Point mutations in a minibinder against an OmpH family protein

The target is an OmpH family outer membrane protein from Bacteroidota.

Target sequence: MKPTVVTLFLFFCLSAVSFGQRFGYIDTQVILEKMPEYQEAEKELDRLAMNWQNEIDQMKKQLDSLKENYQAEEILLTPELKKEYLAEIKLKEDELREFQSNTFGYEGLLFLKRQELMKPIQDKLFKAAEKVAKQKKLSIVFDKAGDLVMLYTDPRHNYTDYVLEELGLGDPADTPR

Starting binder sequence: QSPKDEFYEIFGQLNRAIDRGEPVDQALLKRFEELAEELKDGPMGEALEFALQEVLDRIAAAQ

Computed backbone of the complex, before any changes:
């Protein structure tokens, strides 16, 4: 085989190595925690939840008062008045439980409000991640914080800091002291 | 992530799994119970315990 043919073959083989699929990963939880909108959403959700808890506490105090008054008056009540009093207590108990379910239960206001507040924040994050993926020519970007189990990730394919920079949230640790 | 926000996130994850008829991740459920215990003495303790019990009831009803 002539030396020139061997040299051309070696150059061709070296060029072929560069056509692999490109992928990366990000940690969306780290990114979210650095976004001011996320911190603001947590504060707003805490405020709403505390207001609902305060209403529950007030309803509990009203219910406790009804029960205490019944216990104090019970011996003086006819059987019919006892039934009416106990029905009022039961109604207040049901109202309290319904309010708890509507606020802190499944599909309650806490859960729905969190989804509402998080949606635009997640959309902003994903748009920044898409822009980074296009700029870095990544075919796939995985979320390290997602439900997919990743047994090993090479730190050289971590694009979290690029997404932070795109959002204007660069890590101060990237600067000299 | 704050413990309260982690609790809310897991609450959503468990309920979505139940809605879809998917197996409930037992490690996720254990973490959920741990967060409820960690937060029980705070101002939200009763509310979060109510939410925990609702998830447990839904899991039991789905079996």
């Amino acid at each position: 085989m002539k030396p020139t043919v061997v040299t051309l073959f070696l150059f061709f083989c070296l060029s072929a190595v560069s056509f692999g699929q490109r992928f990366g990963y990000i940690d969306t939880q780290v990114i979210l925690e650095k976004m001011p909108e996320y911190q603001e959403a947590e504060k707003e959700l805490d405020r709403l939840a505390m207001n609902w808890q305060n209403e529950i506490d007030q309803m509990k105090k009203q219910l406790d008062s009804l029960k205490e008054n019944y216990q104090a008056e019970e011996i003086l009540l006819t059987p019919e008045l006892k039934k009416e009093y106990l029905a009022e207590i039961k109604l207040k108990e049901d109202e309290l439980r319904e309010f708890q379910s509507n606020t802190f239960g499944y599909e309650g206001l806490l859960f729905l409000k969190r989804q509402e507040l998080m949606k635009p924040i997640q959309d902003k994050l994903f748009k920044a991640a898409e822009k980074v993926a296009k700029q870095k020519k990544l075919s796939i970007v995985f979320d390290k914080a997602g439900d997919l189990v990743m047994l090993y990730t090479d730190p050289r394919h971590n694009y979290t800091d690029y997404v932070l920079e795109e959002l204007g949230l660069g890590d101060p640790a990237d600067t000299p002291r | 992530q704050s413990p309260k926000d982690e609790f809310y996130e897991i609450f959503g994850q468990l309920n979505r799994a139940i809605d879809r008829g998917e197996p409930v991740d037992q490690a996720l459920l254990k973490r959920f119970e741990e967060l409820a215990e960690e937060l029980k003495d705070g101002p939200m303790g009763e509310a979060l315990e109510f939410a925990l019990q609702e998830v447990l009831d839904r899991i039991a009803a789905a079996q």

All structures and effects on binding described here come from computation, not from experiment.

Lysine in place of the binder's Asp19, in helix 1, is predicted to be beneficial. The aspartate lies against target Tyr106 and hydrogen-bonds to it. Lysine bonds to Tyr106 through its own backbone and adds a salt bridge with target Glu107, a likely source of the gain. Nearby, binder Asn15 gains a hydrogen bond to the Glu107 backbone. This mutant becomes the baseline, the best design so far.

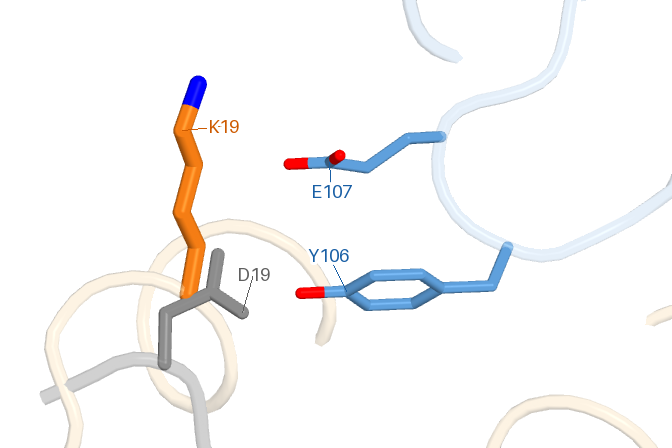
Lysine (orange) in place of binder Asp19 (gray), with target Tyr106 and Glu107 (blue). These views use one predicted model apiece and draw its polar contacts as dashes; the text counts only contacts that most of the models share.

Glutamate in place of the new Lys19 is predicted to be strongly deleterious. It only grazes target Tyr106, and both the salt bridge and binder Asn15's bond to target Glu107 disappear. Repulsion from Glu107 plausibly disfavors an acid here, and lysine stays.

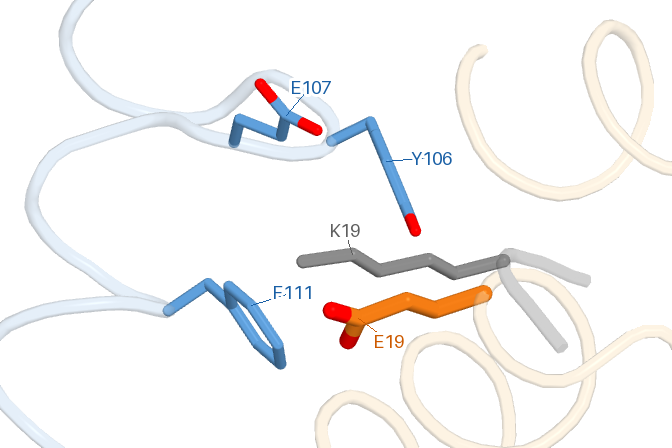
Glutamate in place of binder Lys19, with target Tyr106, Glu107 and Phe111.

With glutamine in place of Tyr8, in binder helix 1, predicted affinity decreases. Tyrosine rests on target Leu45 and Leu110, whereas glutamine, in a shifted pose, meets target Phe111 and Arg114 and hydrogen-bonds to the Phe111 backbone. That bond apparently does not make up for the ring's nonpolar packing.

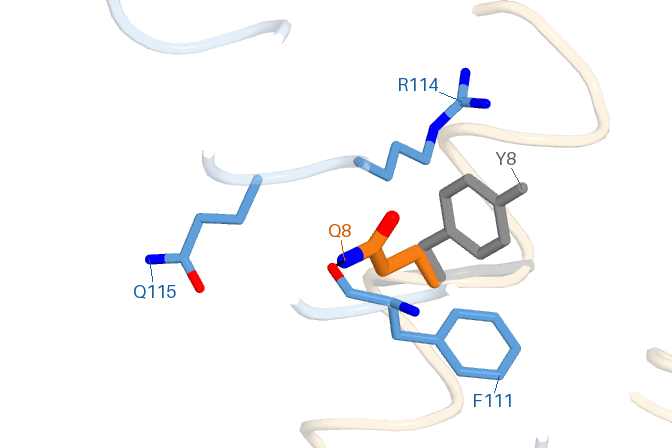
Glutamine in place of binder Tyr8, with target Phe111, Arg114 and Gln115, the old binder overlaid on the new pose.

Leucine in place of Ala51, in binder helix 3, is predicted to be very harmful. Alanine just brushes target Phe104, and the mutant cannot be reliably placed on the target. There may be too little room for a larger side chain.

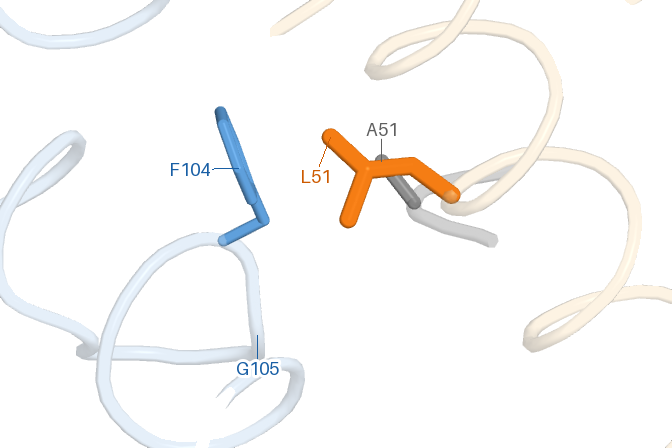
Leucine in place of binder Ala51, with target Phe104 and Gly105.

Tyrosine in place of the neighboring Phe50 is predicted to be harmful. Phenylalanine lies across target Gln100, Ser101, Phe104 and Gly105. Tyrosine loses only the Gly105 contact and adds a hydrogen bond to the Ser101 backbone, so accommodating its hydroxyl may cost more than the bond returns.

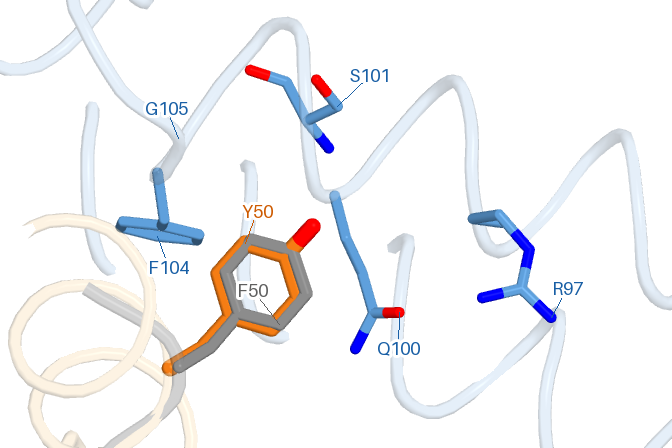
Tyrosine in place of binder Phe50, with target Gln100, Ser101, Phe104 and Gly105.

With tryptophan in place of the binder's Tyr8, predicted affinity decreases sharply. On the target, the larger ring keeps Leu110 but trades Leu45 for Arg114. Binder Phe11 also leaves Leu110, and binder Asn15 loses its bond to target Glu107, suggesting that the bulk disturbs the seating of helix 1.

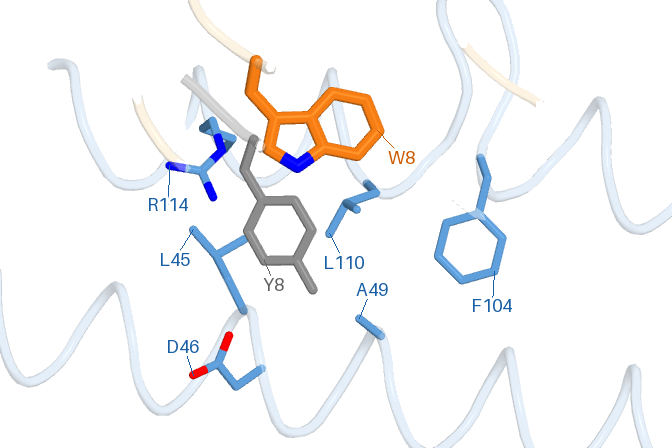
Tryptophan in place of binder Tyr8, with target Leu45, Leu110 and Arg114.

Arginine in place of the binder's Phe50 is predicted to be highly deleterious. No dependable model of the complex emerges, so the new contacts are unknown. A flexible, charged chain is probably a poor substitute for a nonpolar ring against target Phe104 and Gly105.

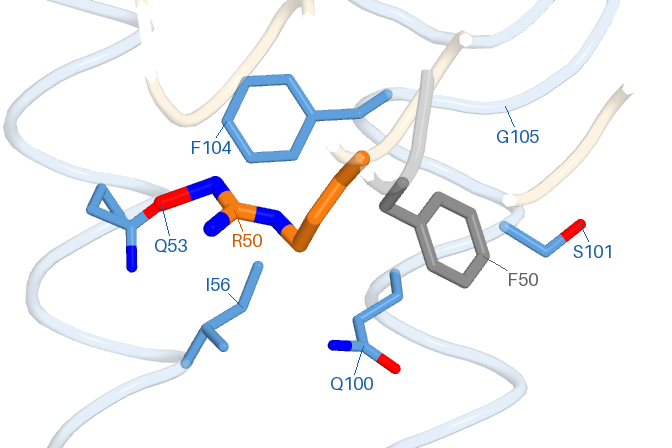
Arginine in place of binder Phe50, with target Gln100, Ser101, Phe104 and Gly105.

Histidine in place of the same Phe50 is predicted to be very harmful, and again leaves the binding pose uncertain. Histidine is aromatic but smaller and more polar, which suggests that the surface around target Phe104 needs hydrophobicity as well as a ring.

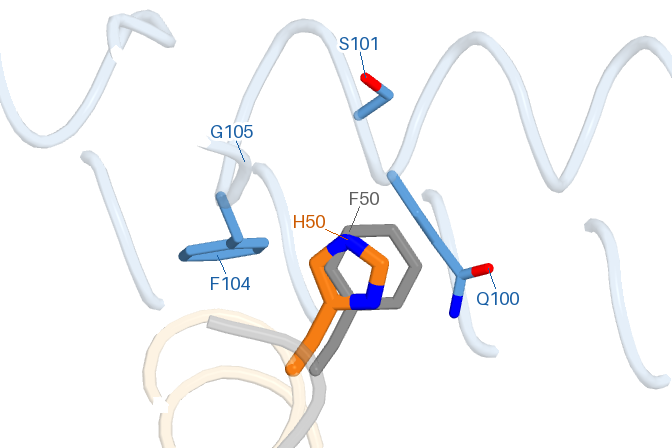
Histidine in place of binder Phe50, with target Gln100, Ser101, Phe104 and Gly105.

With serine in place of Asn15, in binder helix 1, predicted affinity decreases greatly. Both residues touch target Tyr106 and Phe111, but serine exchanges the hydrogen bond to the target's Glu107 backbone for one from its own backbone to Tyr106. Binder Lys19 also loses its salt bridge. Serine may be too short to hold this target loop as asparagine does.

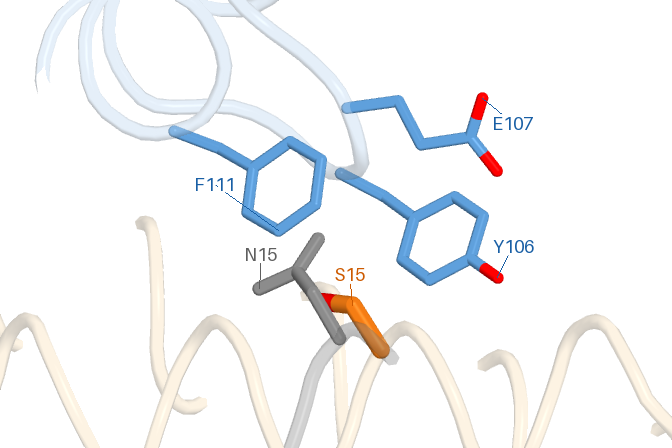
Serine in place of binder Asn15, with target Tyr106, Glu107 and Phe111.

Glutamine in place of Met44, in the binder loop before helix 3, is predicted to be helpful. Methionine contacts target Ala49, Met50, Gln53 and Phe104, while glutamine keeps only Ala49 and hydrogen-bonds to target Asp46. The pose shifts: binder Lys4 gains a salt bridge with target Glu42, and binder Tyr8 moves from target Leu45 and Leu110 to Phe111 and Arg114. The new polar contacts may outweigh the lost packing. This mutant, carrying Lys19 and Gln44, becomes the baseline.

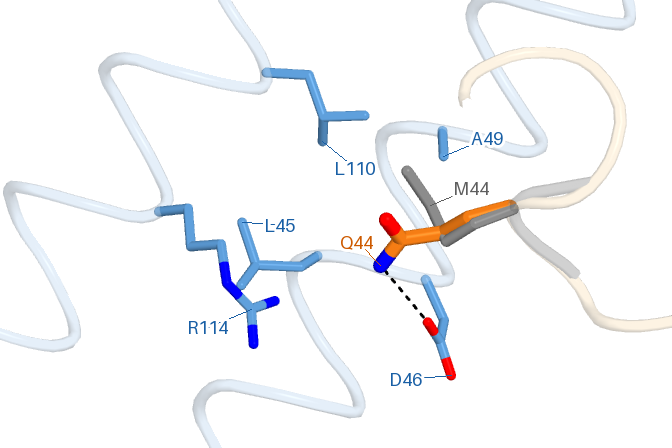
Glutamine in place of binder Met44, with target Leu45, Asp46 and Ala49, the old binder overlaid on the new pose.

Histidine in place of the binder's Asn15 is predicted to be deleterious. In the new baseline, asparagine touches only target Tyr106. Histidine also reaches target Phe111 and Glu107, hydrogen-bonding to the latter, so the contacts do not explain the loss.

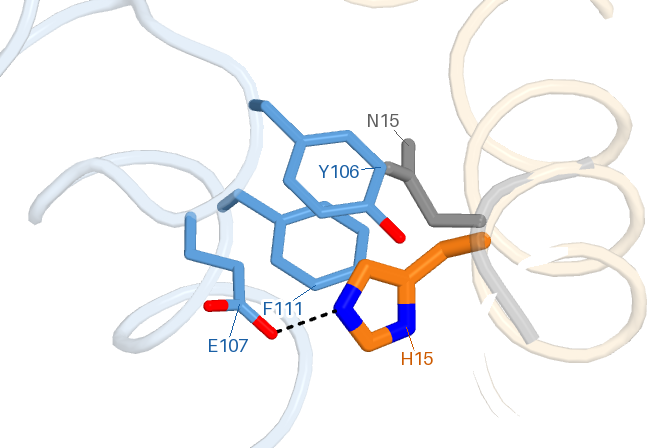
Histidine in place of binder Asn15, with target Tyr106, Glu107 and Phe111, the old binder overlaid on the new pose.

Histidine in place of Gln1, at the binder's amino terminus, is predicted to be neutral. Glutamine's backbone hydrogen bond to target Gln29 gives way to glancing contact with target Gln29 and Ala145. The chain end seems to contribute little, and the baseline is unchanged.

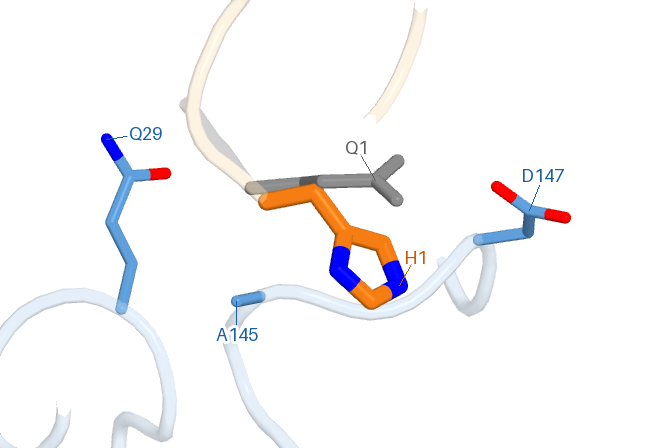
Histidine in place of binder Gln1, with target Gln29, Ala145 and Asp147.

Methionine in place of Glu46, in binder helix 3, is predicted to be harmless, though without benefit. Methionine still lies against target Gln53 but loses glutamate's hydrogen bond to it, while removing a negative charge near target Asp57. The effects may cancel, and glutamate is retained.

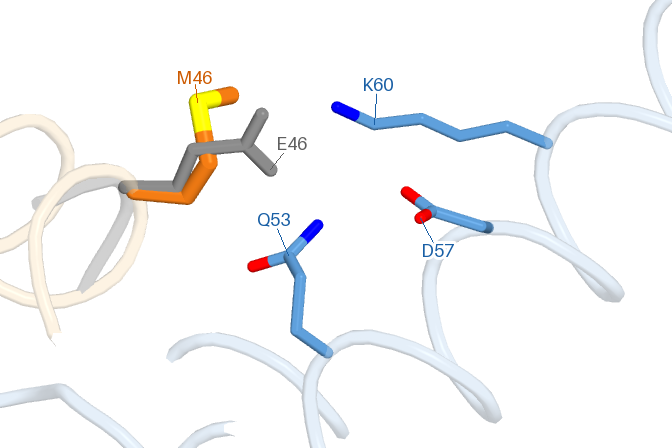
Methionine in place of binder Glu46, with target Gln53, Asp57 and Lys60.

With tyrosine in place of Ala47, also in binder helix 3, predicted affinity decreases. Alanine touches target Phe104, and tyrosine extends to target Ala49 and Leu110 as well. Contacts form elsewhere, including the salt bridge from binder Lys19 to target Glu107, which this baseline lacks. However, binder Pro43 and Gln44 both lose target Asp46, and Gln44 also leaves Ala49, so the ring may be displacing the binder's loop.

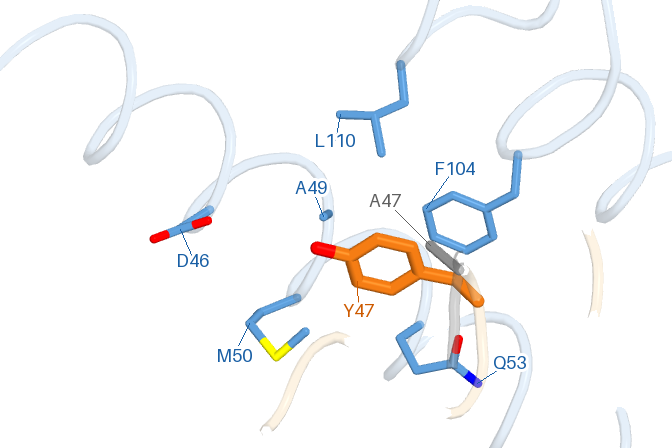
Tyrosine in place of binder Ala47, with target Asp46, Ala49, Phe104 and Leu110.

Aspartate in place of Phe11, in binder helix 1, is predicted to be harmful. Phenylalanine spans target Gly105, Tyr106 and Phe111, of which aspartate keeps only Phe111. A short, charged side chain probably suits this aromatic patch poorly.

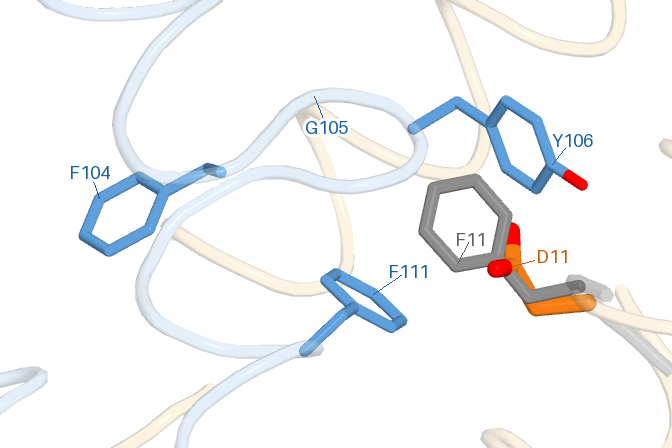
Aspartate in place of binder Phe11, with target Gly105, Tyr106 and Phe111.

With methionine in place of Pro43, in the binder's loop, predicted affinity is essentially unchanged. Both residues rest on target Asp46 and Met50. Contacts gained elsewhere, including a hydrogen bond from binder Gln44 to target Glu42, bring no evident advantage, and proline stays.

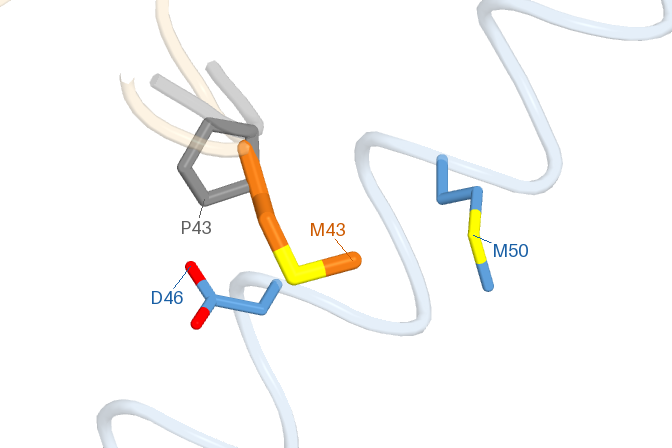
Methionine in place of binder Pro43, with target Asp46 and Met50.

The best design of the series has lysine in place of Asp19 and glutamine in place of Met44. Its interface is modelled with confidence, and its predicted affinity is far above that of the start.

Final binder sequence: QSPKDEFYEIFGQLNRAIKRGEPVDQALLKRFEELAEELKDGPQGEALEFALQEVLDRIAAAQ

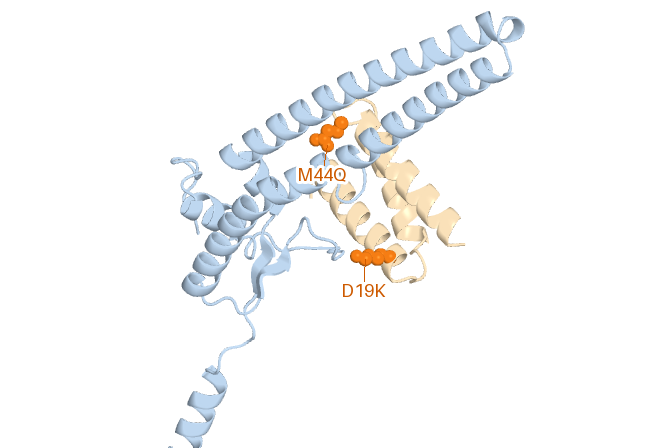
The final complex, with the target pale blue, the binder pale orange and the side chains that differ from the start as orange spheres.

The predictions favor a binder that covers the target's aromatic stretch from Phe104 to Phe111 with well-fitted rings. Binder Phe50 lies on target Phe104 and Gly105, where every more polar replacement tried does worse. Binder Phe11 covers target Tyr106 and Phe111, and binder Tyr8, preferred to glutamine and tryptophan, meets target Phe111 and Arg114. Alanine is favored over the bulky residues tried at binder positions 47 and 51.

Around this core, the predictions favor glutamine at binder position 44, bonding to target Asp46, asparagine at 15, and lysine over an acid at 19, although its salt bridge is absent from the final model. Binder Lys4 pairs with target Glu42 and Asp46, and binder Asp5 with target Arg114, but neither is tested by mutation. Binder positions 1, 43 and 46 each tolerate the one replacement tried. The changes to avoid are polar or charged substitutes for the core rings, extra bulk at binder positions 8, 47 and 51, and negative charge facing target Glu107.